Scientist: One aspartate stands out at this site on KhpA, an RNA-binding protein from Marinococcus: both chains of our antibody Fv crowd around it.

The target is: MKSFAYIILERIVDYPDDINMTESEENGRLLIEVRVHPEDAGKVIGRQGKTIQAVRTLLQAKASAEGKNVRLTLLNDQK

The starting Fv is: VH: EVQLVESGGGLVQPGGSLRLSCAASGFTSDNEPYHWVRQAPGKGLEWVAYIRAEFDRTYYADSVKGRFTISADTSKNTAYLQMNSLRAEDTAVYYCARDDLRYGQNYRYYWGQGTLVTVSS VL: DIQMTQSPSSLSASVGDRVTITCRASQSIKKFLAWYQQKPGKAPKLLIYSASNLQSGVPSRFSGSRSGTDFTLTISSLQPEDFATYYCQQSKRILRTFGQGTKVEIK

Colleague: That is Asp17. Binder residues carry VH or VL, all others are the target's, and numbering is sequential along each chain. Every structure and binding effect here is predicted, not measured.

Scientist: The first round changes VH Arg52 to Phe and VH Gly104 to Ser. The arginine hydrogen-bonds to the backbone of Pro16, Asp17 and Ile19, while the glycine has no stable contact. What happens?

Colleague: The pair is predicted to weaken binding, so the start remains the parent sequence. No reliable pose emerges. Losing those hydrogen bonds may matter, but neither replacement is isolated.

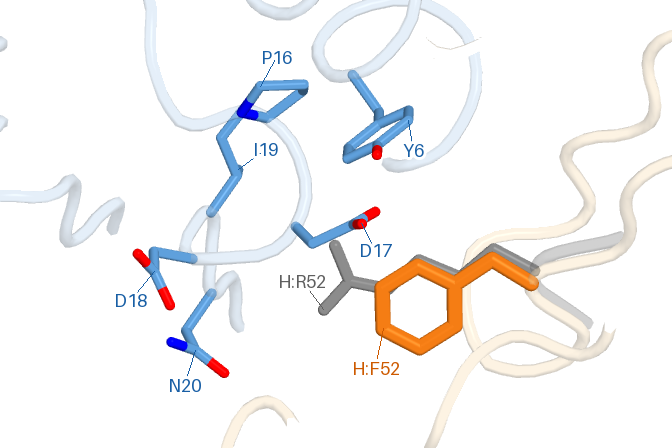
VH Arg52 to Phe, overlaid on the earlier pose near Pro16, Asp17 and Ile19, with the old side chain gray, the new orange and target residues blue. Throughout, dashed lines are the polar contacts of just the one model drawn; some don't hold up in repeat predictions, and the text doesn't count them.

Scientist: What about VL Phe32 to Met with VL Ile94 to Arg? The phenylalanine rests on Tyr15, the isoleucine on Glu10 and Pro16.

Colleague: This variant outperforms in silico and becomes the parent sequence. Both positions keep their packing, and VL Arg94 adds a salt bridge to Glu10. Elsewhere, VH Gln105 reaches His37 and VH Tyr107 hydrogen-bonds to Asp18. Pairing the charges plausibly helps, though the methionine may contribute.

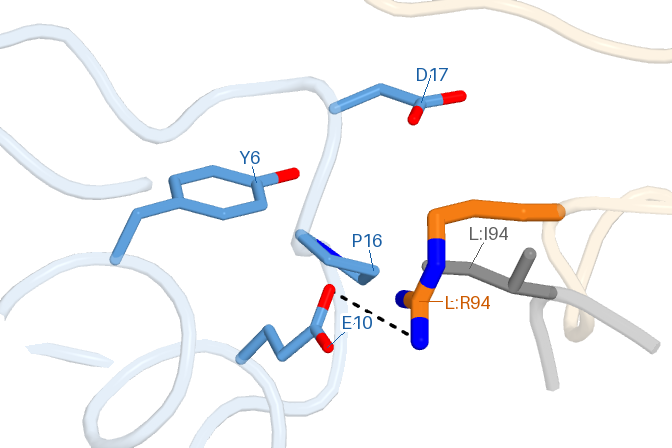
VL Ile94 to Arg, beside Glu10 and Pro16.

Scientist: And VH Gln105 to Pro, where the glutamine now leans on His37?

Colleague: Predicted binding is about level, so the parent sequence stays. Proline also meets His37, suggesting that this contact needs no amide.

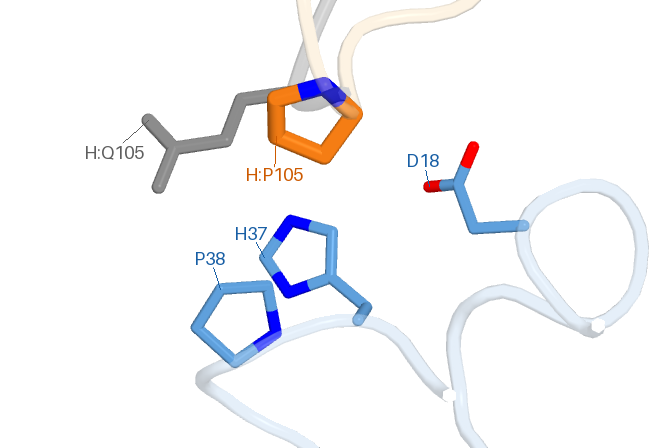
VH Gln105 to Pro, near His37 and Pro38.

Scientist: Next come VH Pro33 to Asp and VH Arg52 to Met. The proline lies against Asp17, and the arginine holds the backbone there.

Colleague: The variant is predicted to bind far worse and is dropped. Its placement is uncertain. A carboxylate could repel Asp17, and methionine cannot replace arginine's hydrogen bonds, so either might be responsible.

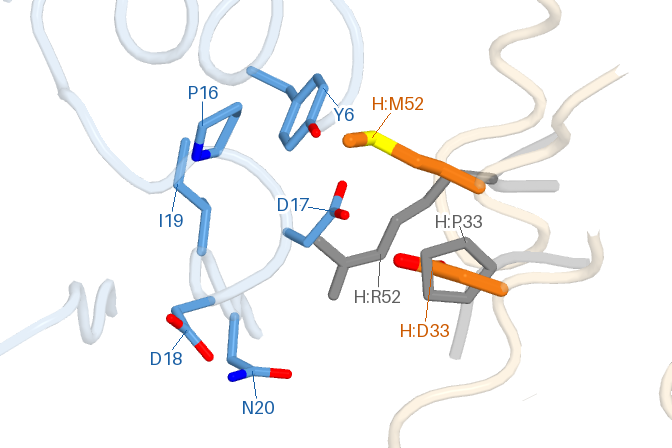
VH Pro33 to Asp and VH Arg52 to Met, overlaid on the earlier pose around Asp17.

Scientist: How do VH Asp56 to Gly and VH Tyr107 to Thr fare? The aspartate hydrogen-bonds to Ser3; the tyrosine covers Tyr15 and Asp17 and bonds to Asp18.

Colleague: They make little difference in silico and are not kept. Glycine lets go of Ser3, and threonine only grazes Asp17. The contacts don't explain why this costs so little.

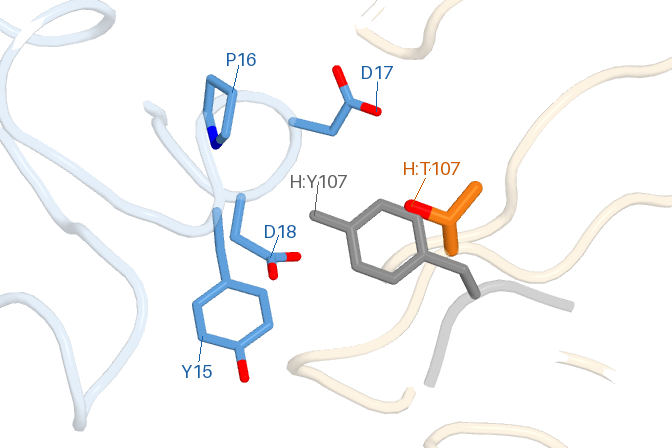
VH Tyr107 to Thr, near Tyr15, Asp17 and Asp18.

Scientist: Suppose VH Asp56 to Gly, at that Ser3 contact, accompanies VH Phe55 to Thr. The ring sits against Lys2, Tyr6 and Met21.

Colleague: That is predicted to weaken binding greatly, and the parent sequence stands. There is no dependable pose. Since the glycine is tolerated in the previous round, suspicion falls on threonine, probably too small to cover this patch.

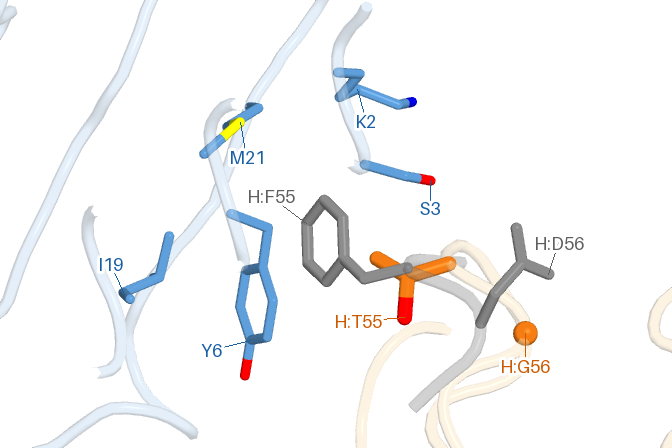
VH Phe55 to Thr and VH Asp56 to Gly, overlaid on the earlier pose by Lys2, Ser3, Tyr6 and Met21.

Scientist: What does VH Gly104 to Ser do alone? The glycine now just brushes Asp18.

Colleague: Predicted binding hardly moves, so glycine stays. Serine skims Asp18 too, so this position seems peripheral.

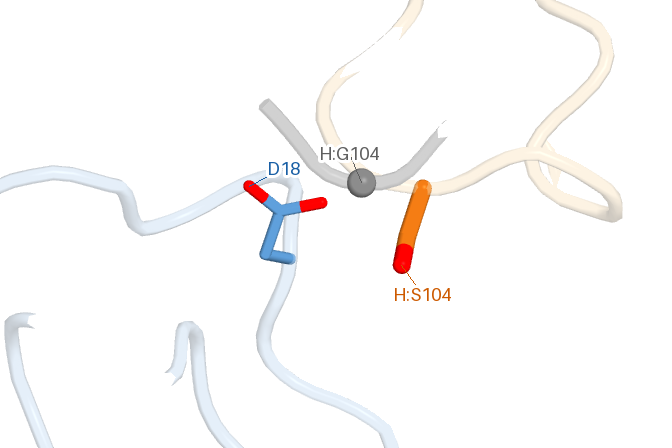
VH Gly104 to Ser, beside Asp18.

Scientist: Take VH Asn31 to Tyr with VH Tyr50 to Asn. VH Asn31 scarcely reaches Asn20, while VH Tyr50 both presses against Asp17 and hydrogen-bonds to it.

Colleague: The combination underperforms in silico and is set aside. No trustworthy pose results. Asparagine may be too short to reach Asp17, although the added tyrosine could also interfere.

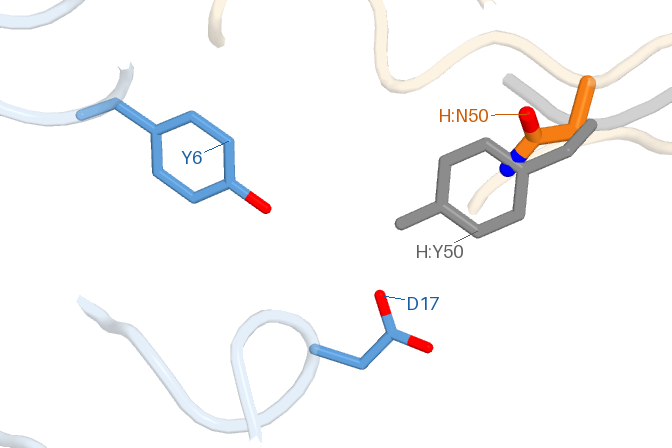
VH Tyr50 to Asn, near Tyr6 and Asp17.

Scientist: How about VH Arg57 to Lys with VH Asp99 to Asn? The arginine touches Tyr6 and Ile7 and forms a salt bridge with Glu10. The aspartate sits near the similarly charged Asp17.

Colleague: They are predicted to bind about as well as the parent sequence, which stays. Lysine keeps Tyr6 and the salt bridge but loses Ile7, and asparagine hydrogen-bonds to Asp17. Packing also slips at VH Gln105 and VH Tyr107, so gains and losses may cancel.

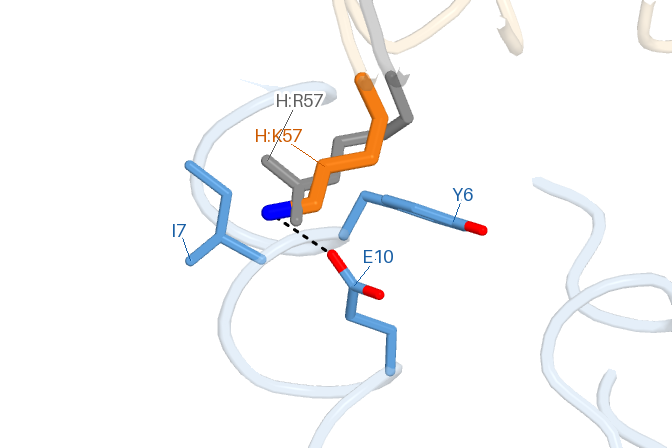
VH Arg57 to Lys, with Tyr6, Ile7 and Glu10.

Scientist: And VH Asp99 to Glu, at that same spot near Asp17?

Colleague: It is roughly neutral in silico and is not adopted. Glutamate leaves two negative charges close together, so any repulsion presumably persists.

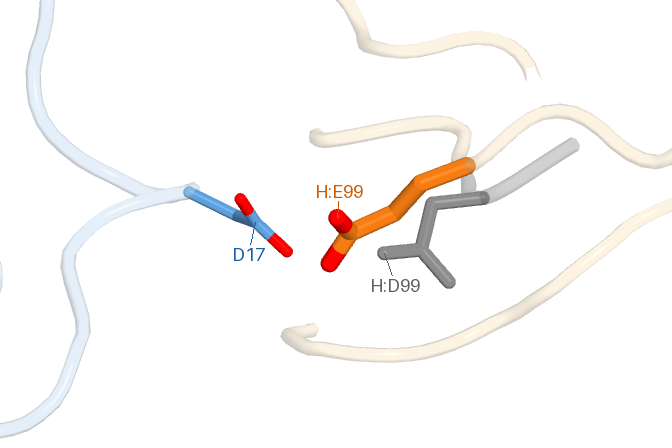
VH Asp99 to Glu, near Asp17.

Scientist: What of VH Arg52 to Leu alone? The arginine still bonds to the backbone of Pro16, Asp17 and Ile19.

Colleague: Leucine is predicted to weaken binding and is discarded. Without a convincing pose, I can only infer that it gives up the hydrogen bonds without enough packing in return.

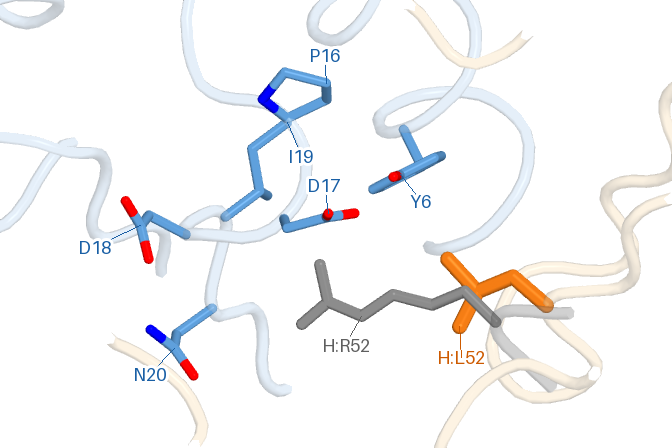
VH Arg52 to Leu, overlaid on the earlier pose near Pro16, Asp17 and Ile19.

Scientist: And VH Arg52 to Phe alone, starting from the same backbone contacts?

Colleague: It is predicted to strengthen binding, giving a new parent sequence. The ring settles against Tyr6 and Asp17, although VH Tyr59 and VH Tyr107 lose hydrogen bonds. A flat aromatic face may fit where leucine and methionine do not. The first round includes this same replacement and underperforms, but it also carries VH Ser104 and lacks the two VL replacements, so the benefit apparently depends on context.

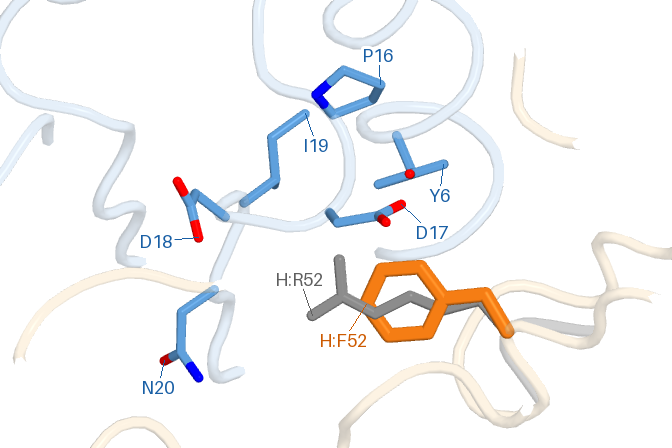
VH Arg52 to Phe, beside Tyr6 and Asp17.

Scientist: Then we have VH Glu32 to Arg and VH Asn106 to Ser. The glutamate grazes Asp17. The asparagine rests on Asp17, bonds to that residue's backbone, and uses its own backbone to bond to Asp18.

Colleague: Together they outperform in silico and enter the parent sequence. VH Arg32 hydrogen-bonds to the Asp17 backbone, and VH Ser106 to Asp18. Turning a negative charge positive near two aspartates plausibly helps, but the two replacements cannot be separated.

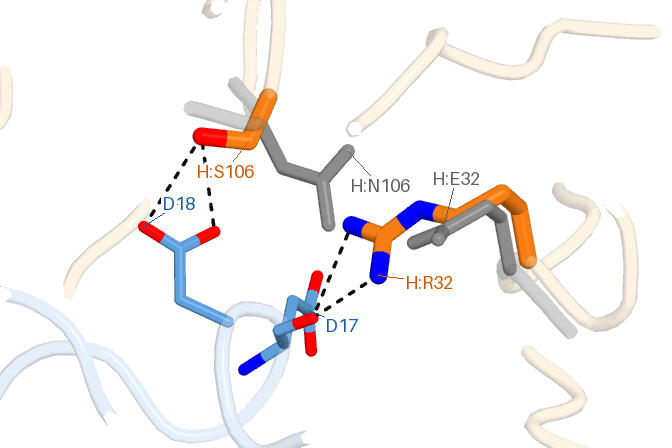
VH Glu32 to Arg and VH Asn106 to Ser, with Asp17 and Asp18.

Scientist: What happens with VH Phe55 to Asp, where the ring meets Lys2, Tyr6 and Met21?

Colleague: It is predicted to bind far worse, so phenylalanine stays. The Fv has no clear placement. As with threonine, a small polar group probably cannot stand in for the ring, even with the positive Lys2 nearby.

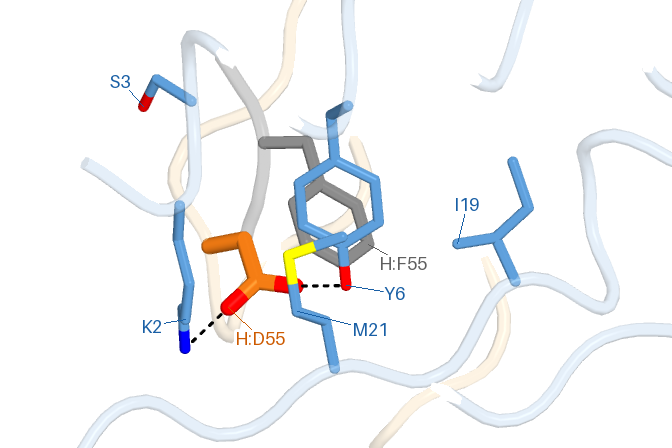
VH Phe55 to Asp, near Lys2, Tyr6 and Met21.

Scientist: And VH Phe55 to Tyr, against those same residues?

Colleague: Predicted binding is essentially unchanged, and the parent sequence holds. Tyrosine preserves the packing and adds a hydrogen bond to the Met21 backbone. The ring seems to be what counts.

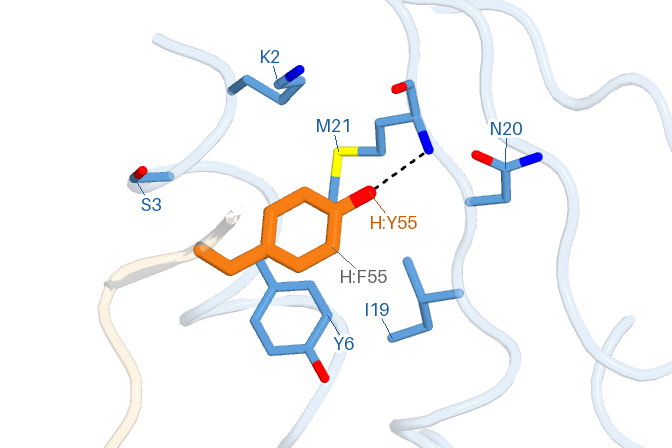
VH Phe55 to Tyr, near Lys2, Tyr6 and Met21.

Scientist: Which design is best overall?

Colleague: The one combining VL Phe32 to Met, VL Ile94 to Arg, VH Arg52 to Phe, VH Glu32 to Arg and VH Asn106 to Ser. It is predicted to bind far better than the start, with a confidently modelled interface.

Its sequence is: VH: EVQLVESGGGLVQPGGSLRLSCAASGFTSDNRPYHWVRQAPGKGLEWVAYIFAEFDRTYYADSVKGRFTISADTSKNTAYLQMNSLRAEDTAVYYCARDDLRYGQSYRYYWGQGTLVTVSS VL: DIQMTQSPSSLSASVGDRVTITCRASQSIKKMLAWYQQKPGKAPKLLIYSASNLQSGVPSRFSGSRSGTDFTLTISSLQPEDFATYYCQQSKRRLRTFGQGTKVEIK

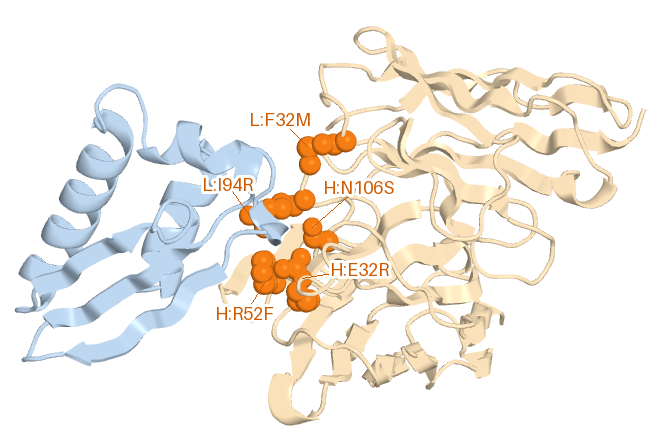
The final complex, with the target pale blue, the binder pale orange and side chains that differ from the start as orange spheres.

Scientist: So what does this target want from a binder?

Colleague: The predictions favor aromatic rings around Tyr6: Phe or Tyr at VH position 55, also covering Lys2 and Met21, and, in this background, Phe at VH position 52. They favor positive charges and hydrogen-bond donors facing the acidic residues, with VH Arg32, VH Tyr50 and VL Arg96 around Asp17, and VL Arg94 plus Arg or Lys at VH position 57 beside Glu10. That polar pattern rests on modelled contacts and paired replacements, so individual credit is uncertain. VH positions 56, 99, 104, 105 and 107 tolerate the changes seen in the neutral rounds. The predictions argue against small polar side chains at VH position 55, aliphatic ones at VH position 52 and, more tentatively, shortening VH Tyr50 or adding another acid beside Asp17.